The target was a CMP/dCMP-type deaminase domain-containing protein from an unclassified Pseudomonas.

Target sequence: MEKDEIFSLLAMTMVERDWQTGVNGRGHNIGSILVDNSNKPVFWARNTIRKDDDATQHGEVRLMQGFLKCPGVGKHVKGYSVYTTLEPCAMCAGMLAMTQVDRVIYLQRDPAYGGIGERLKSSKYPRTYEEDTPNQLTQKNKLDHAFEVFQKENDSITDFLLTDEAHWIFVSAGRALAKYQISHPENEKILNSARAYLAKITKKEHDEQAMEVCQTFNDSRAN

Starting minibinder sequence: NFGKNGPLVRLRVSRAAIRELLRTVPRGTPSYRALREALRVVRRALASTDPEDRVESLRRLRTLLYVLTDDEMDAFFAAARRAA

In silico complex, binder last:
């Protein structure tokens, strides 16, 4: 799906713009985007477990904490999609299921902690989500290949995401988003929405985003 | 780089990759100029006995390589893997 490629490139671009080059950074180079039922990006969050000294502060957790913070916005995100650069772990998958998000699109598989969304579906857990991955996206295939080579000597995907090669593939995602060529004319609005979000959100912190979500929500009620 | 290789190994690998690219990237392009500067930076760092110079040179190298196109950067990492 072109939509899933566009929003995956957006998620990678957001991670790249706040790339951490060492173990003393803010957290792992992993991030997530929330997209509403009108295909508009509405929130972005990265992993900050080191900055916050808190193992719960994954991008997916921070995404929902920030977006759902506004009083009256609701407890759930029915019809929404999450785009994440790494397959959710057990903590995040459980939280995502409880928020009733419809779709979770992940870029890389996590061989150590992934597979949870599939287990929720196969066990018929009362709250699940659909999963997908942009298998034809060039940047995904480059990441998968580079990690395959890397893991011959080091199994850690979070260490892989500190390498210069991983960083470069994330850089190329920003270039690909800027020059993305849609094949289906109906996706032009989606592409424009992703590019507009990137321009608007650059350098905004988590609390600034939460404030803007709340203001947008309150404005929509007034009209 | 192969997990936690030290600055010296990373600089030697980068030098080999830069030299390989300089044989194919057209002269007079921004990429060619960036690769020439990157080669000077790496050579100076490898000649230095100060470990801080090596770390700083790796940071500068990263900045210079941002000029490369996607195809040129793919070639850089392919060459780096061959040199490792």
């Amino acid at each position: 799906m072109e939509k899933d490629e566009i929003f995956s490139l957006l998620a990678m671009t957001m991670v790249e713009r706040d790339w951490q080059t060492g173990v003393n950074g803010r957290g792992h180079n992993i991030g997530s985007i929330l997209v509403d039922n009108s295909n508009k990006p509405v929130f972005w969050a990265r992993n900050t477990i080191r900055k916050d000294d808190d193992a719960t502060q994954h991008g997916e957790v921070r995404l929902m904490q920030g977006f759902l913070k506004c009083p009256g916005v609701g407890k759930h995100v029915k019809g929404y999609s999450v785009y994440t650069t790494l397959e959710p772990c057990a903590m995040c998958a459980g939280m995502l299921a409880m928020t009733q998000v419809d779709r979770v699109i992940y870029l890389q598989r996590d061989p150590a902690y992934g597979g949870i969304g599939e287990r929720l579906k196969s066990s018929k857990y009362p709250r699940t989500y659909e999963e997908d991955t942009p298998n034809q996206l060039t940047q995904k295939n480059k990441l998968d290949h580079a990690f395959e080579v890397f893991q011959k000597e080091n199994d850690s995907i979070t260490d892989f995401l500190l390498t210069d090669e991983a960083h470069w593939i994330f850089v190329s995602a920003g270039r690909a988003l800027a020059k993305y060529q849609i094949s289906h004319p109906e996706n032009e609005k989606i592409l424009n929405s992703a590019r507009a979000y990137l321009a608007k959100i650059t350098k905004k912190e988590h609390d600034e985003q939460a404030m803007e979500v709340c203001q947008t929500f309150n404005d929509s009620r007034a009209n | 780089n192969f997990g936690k290789n030290g600055p010296l190994v990373r600089l030697r690998v980068s030098r080999a990759a830069i030299r390989e690219l300089l044989r194919t990237v057209p002269r007079g392009t921004p990429s060619y100029r960036a690769l020439r500067e990157a080669l000077r930076v790496v050579r100076r760092a490898l000649a230095s006995t100060d470990p801080e110079d090596r770390v700083e040179s790796l940071r500068r190298l990263r900045t210079l390589l941002y000029v490369l196109t996607d195809d040129e950067m793919d070639a850089f990492f392919a060459a780096a893997r061959r040199a490792a």

All structures and effects on binding described here were computed, and are plausible predictions rather than measurements.

The first mutant combined Asp70Asn and Met73Pro in the binder's fourth helix, where Asp70 had formed a salt bridge with target Arg175 and touched Ser172, and Met73 had rested against target Trp168. With both in place, the binder was predicted to fall far short of the starting design, which remained the template, the best design so far. No reliable binding pose emerged. Losing the charge or distorting the helix with proline could have been responsible.

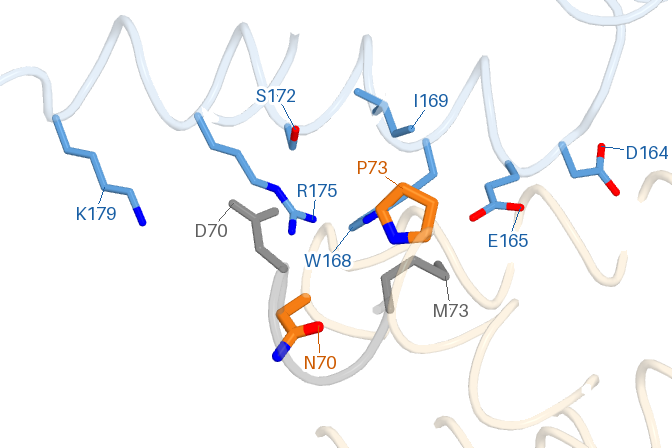
Asp70Asn and Met73Pro are overlaid on the template's pose near target Trp168, Ser172 and Arg175, with old side chains gray, new ones orange and target residues blue. Throughout, dashed lines are the polar contacts of just the one model drawn; the text follows the consensus of the predictions, so the two can differ.

Arg10Trp replaced an arginine in the first helix that had paired with target Asp164. Predicted affinity following this substitution turned out lower. The binder could not be placed with confidence, perhaps because a bulky, neutral indole could not replace the ion pair.

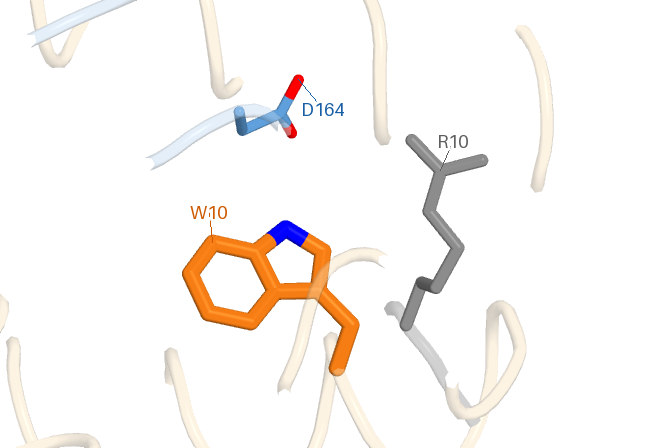
Arg10Trp is shown beside target Asp164.

Asn1Tyr and Tyr66His came together. Asn1 had grazed target Phe150, Thr163 and Asp164, while Tyr66, in the third helix, had touched target Val171 and hydrogen-bonded to Glu16, with a backbone hydrogen bond to Arg175. The mutant ended up binding about as well as before in the prediction, and was not kept. His66 lost the Glu16 bond but reached target Trp168, Tyr1 lay against target Asp164, and binder Arg62 engaged target His167. These gains may have offset the loss.

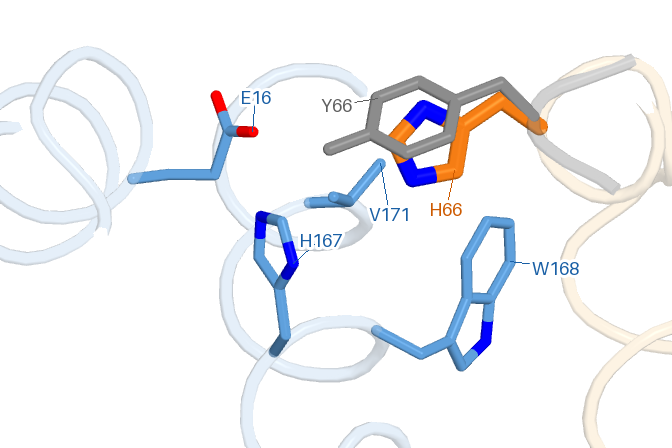
Tyr66His is shown with target Glu16, His167, Trp168 and Val171.

Phe77Tyr added a hydroxyl to a fourth-helix ring that had nestled against target Asp164, Glu165 and Trp168. Introducing it sharply decreased the binder's computed affinity. No dependable pose remained, suggesting that the site lacked room or a hydrogen-bond partner for the hydroxyl.

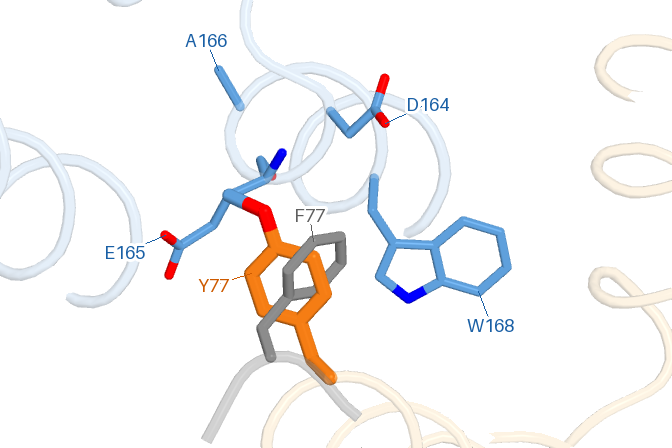
Phe77Tyr is shown among target Asp164, Glu165 and Trp168.

Thr29Ser altered a loop residue with no steady target contact, and its companion Leu65Phe a third-helix residue that had only brushed target Trp168. Together they were predicted to favor binding, and the mutant became the template. Phe65 now lay against Trp168, while Ser29 made no lasting contact. Aromatic packing was the likelier explanation, although neither substitution was tested alone.

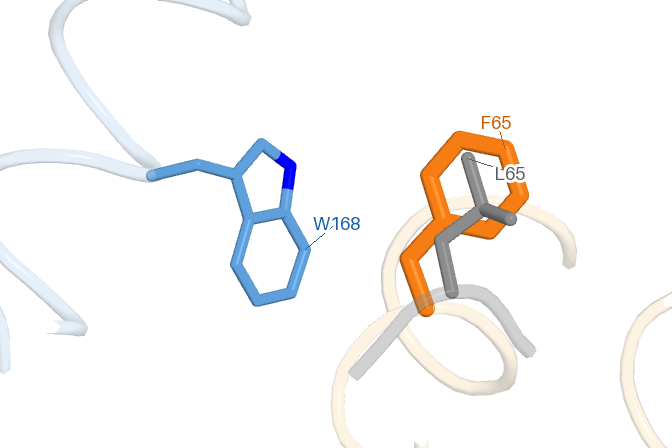
Leu65Phe is shown beside target Trp168.

The next mutant carried Lys4Asn and Phe77Leu. Lys4, in the N-terminal loop, had formed a salt bridge with target Asp159, and Phe77 had covered target Asp164, Glu165 and Trp168. The modelled complex appeared less stable than the template's. The pose shifted: Asn4 met target Leu162, and Leu77 retained only Trp168. Binder Phe2 and Arg10 gained contacts, but Arg62 and Tyr66 lost their polar bonds to target Asp164 and Glu16, respectively. Either the missing charge or the smaller side chain at 77 might have let the binder slip.

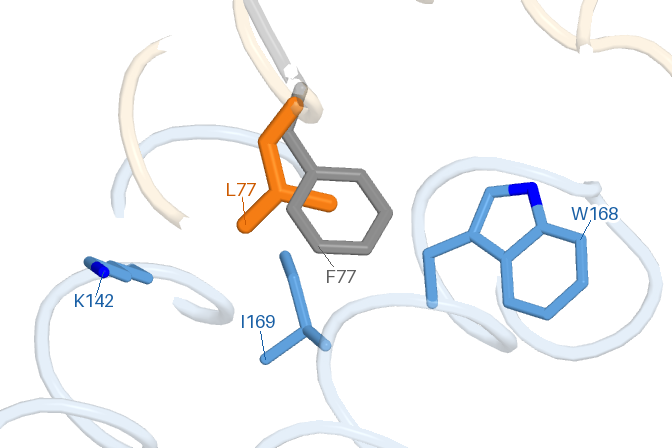
Phe77Leu is shown near target Lys142, Trp168 and Ile169, with the old binder overlaid on the new pose.

Asn1Phe was paired with Met73Glu. Asn1 had skimmed target Phe150 and Thr163, and Met73 had leaned on target Trp168. With these substitutions, the binder was predicted to underperform the template by a wide margin. Its placement was uncertain. A carboxylate beside the indole, and near the target's acidic residues, was plausibly costly, though Phe1 may have contributed.

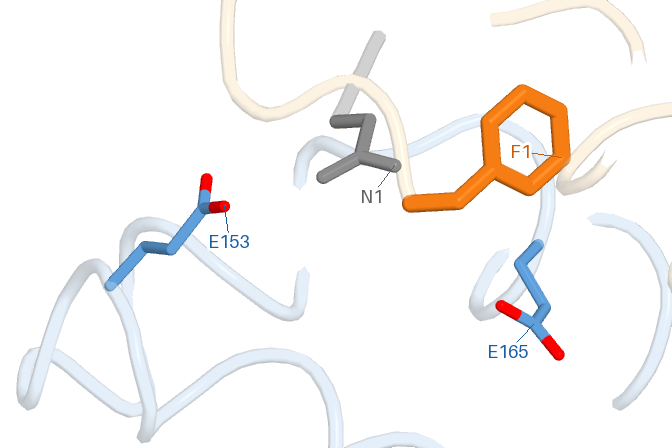
Asn1Phe is shown with target Glu153 and Glu165.

Arg81Met changed the fourth-helix residue that had formed a salt bridge with target Glu165. Computed affinity turned out much lower, and no convincing pose was found. Methionine is long and flexible but uncharged, so the position probably depended on charge pairing.

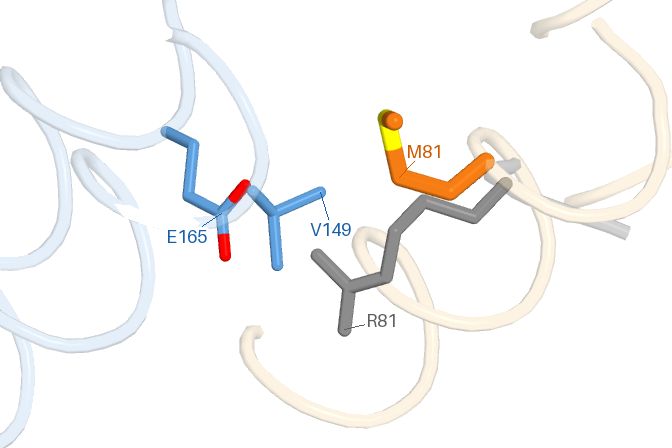
Arg81Met is overlaid on the template's pose beside target Val149 and Glu165.

Arg62Ile replaced a third-helix arginine that had touched target Thr21 and paired with Asp164. In the prediction, this mutant ended up binding far worse. Ile62 contacted target His167 and Trp168, and binder Phe65 gained a backbone hydrogen bond to target Arg175, while binder Asp70 left target Ser172. The new packing apparently could not replace a long, positive side chain near the acidic patch.

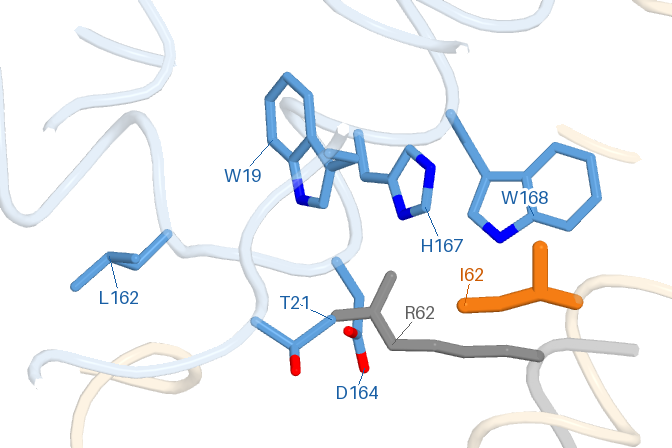
Arg62Ile is shown with target Thr21, Asp164, His167 and Trp168.

Met73Gly removed the side chain that had rested on target Trp168. Introducing it increased the binder's predicted affinity, and the mutant became the template. Gly73 scarcely reached Trp168, but binder Phe65 gained contacts with target Asp164 and His167 and a backbone hydrogen bond to Arg175. Binder Tyr66 gave up target Trp168 and Arg175, and Asp70 left target Ser172. Removing bulk may have let the third helix settle more favorably, outweighing glycine's usual cost to a helix.

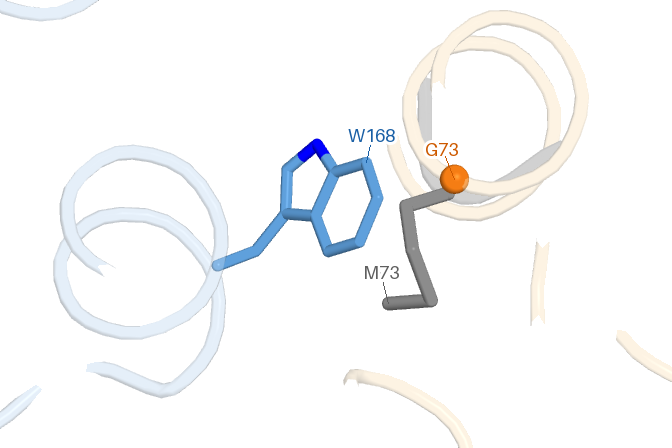
Met73Gly is shown beside target Trp168.

Ala38Gly fell in the second helix, where the alanine had made no steady contact with the target. This substitution was predicted to disfavor binding strongly, and left no trustworthy pose. Interface contacts did not explain the result; glycine may have destabilized the binder's own fold here.

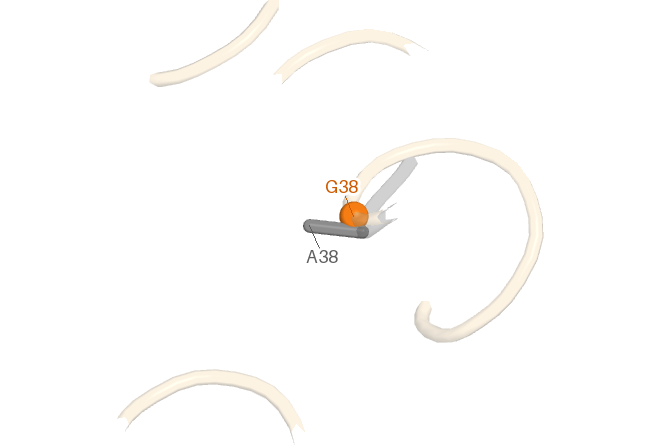
Ala38Gly is overlaid on the template's pose, with no target residue near enough to draw.

Val67Asn and Asp74Tyr were made together. Val67, in the third helix, had lightly touched target Arg175, while Asp74, in the fourth, had paired with target Lys142 and hydrogen-bonded to Trp168. Carrying both, the modelled complex appeared far less stable than the template's. Asn67 stayed marginal, while Tyr74 lay against Lys142 and Trp168 and hydrogen-bonded to target Ser172. Contacts along the binder's third helix also rearranged. The lost salt bridge was a likely cause, though asparagine's low helix propensity could have added to it.

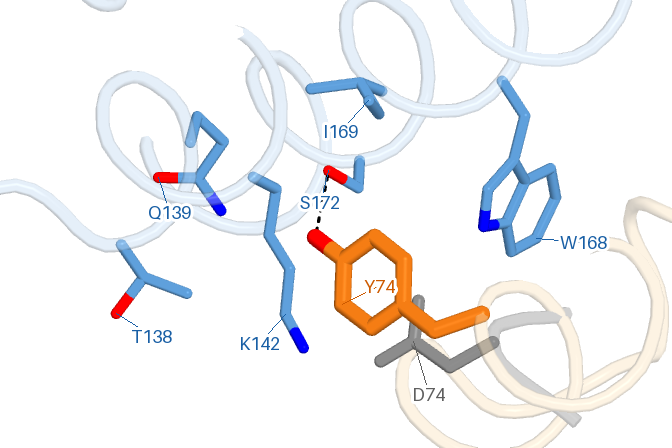
Asp74Tyr is shown with target Lys142, Trp168 and Ser172.

Phe77Met and Arg81Gln altered neighboring turns of the fourth helix. Phe77 had sat against target Asp164, Glu165 and Trp168, and Arg81 had touched target Val149 and paired with Glu165. With both in place, the binder was expected to perform far below the template. It had no well-defined pose. Each position had already appeared sensitive, so losing the ring and losing the charge could both have mattered.

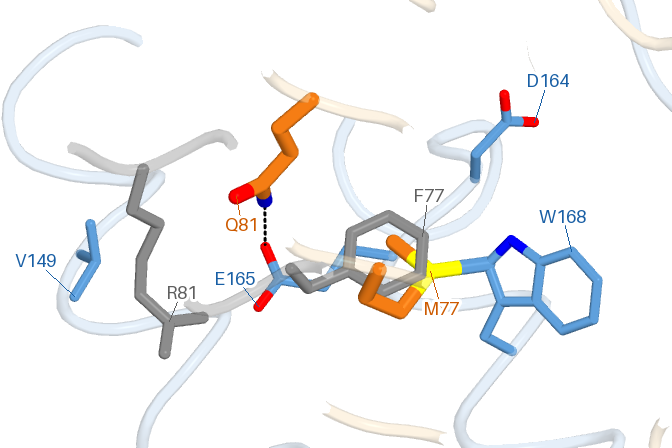
Phe77Met and Arg81Gln are shown with target Val149, Asp164, Glu165 and Trp168.

Phe65Tyr was combined with Leu68Ile, in the loop after the third helix. Phe65 had contacted target Asp164, His167 and Trp168, and both old residues had made backbone hydrogen bonds to target Arg175. Predicted affinity turned out higher, and the mutant became the template. Both backbone bonds persisted, Tyr65 traded Asp164 for target Val171, and Ile68 reached Trp168, although binder Tyr66 lost a hydrogen bond to His167. Fuller packing around the tryptophan may have helped, but the substitutions' separate contributions were unknown.

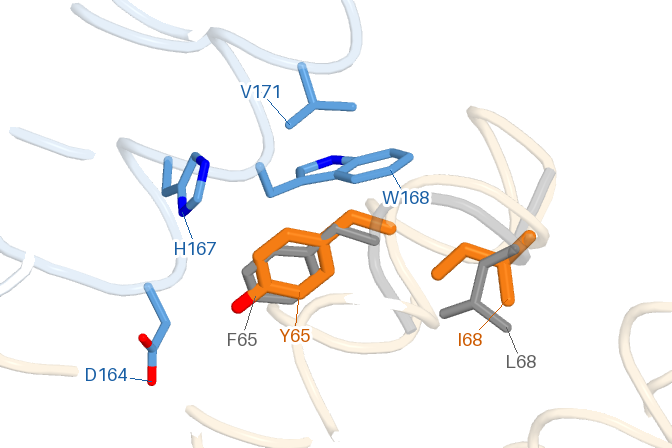
Phe65Tyr and Leu68Ile are shown with target Asp164, His167, Trp168 and Val171.

Asp70Tyr was paired with Phe77Arg. Asp70 had formed salt bridges with target Arg175 and Lys179, and Phe77 had still lain against target Asp164, Glu165 and Trp168. As modelled, the mutant ended up binding much worse. It could not be reliably positioned. Removing an acid from a basic patch and putting a charge in the phenyl ring's place were both plausible causes.

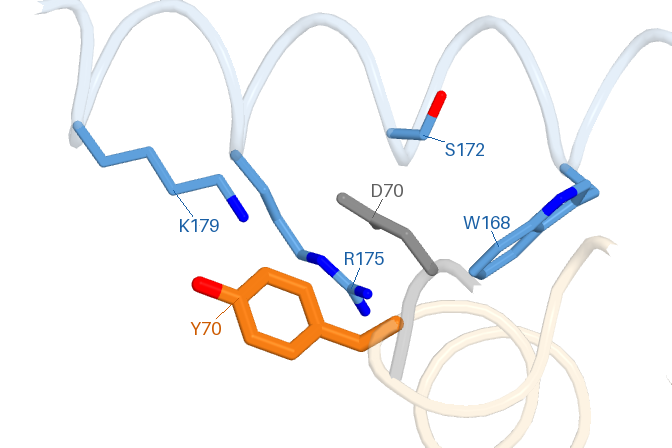
Asp70Tyr is overlaid on the template's pose near target Ser172, Arg175 and Lys179.

The best design was therefore the Phe65Tyr and Leu68Ile mutant. It differed from the start by Thr29Ser, Leu65Tyr, Leu68Ile and Met73Gly, and was predicted to bind far better, with a confidently modelled interface.

Final sequence: NFGKNGPLVRLRVSRAAIRELLRTVPRGSPSYRALREALRVVRRALASTDPEDRVESLRRLRTLYYVITDDEGDAFFAAARRAA

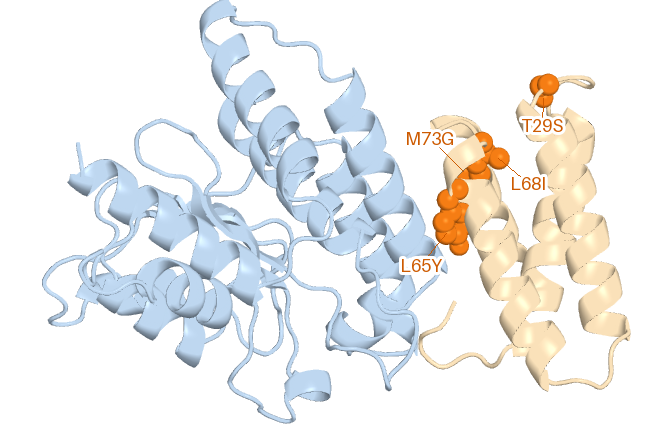
The whole final complex is shown with the target pale blue, the binder pale orange and the side chains that differ from the start as orange spheres.

Overall, the predictions favored a binder that packed around target His167, Trp168 and Val171 and matched the charges on either side. The center was best served by an aromatic ring at binder position 65, phenylalanine at 77 and glycine at 73, with Ile68 alongside and Tyr66 reaching target Glu16. Around it, the predictions favored binder arginines at 10, 62 and 81, near target Asp164 and Glu165, and aspartates at 70 and 74, facing target Arg175, Lys179 and Lys142, although the aspartates were only changed in double mutants. They argued against trading these charges for neutral side chains, replacing Phe77 even with tyrosine, or placing glycine at 38, and, less certainly, against proline or glutamate at 73.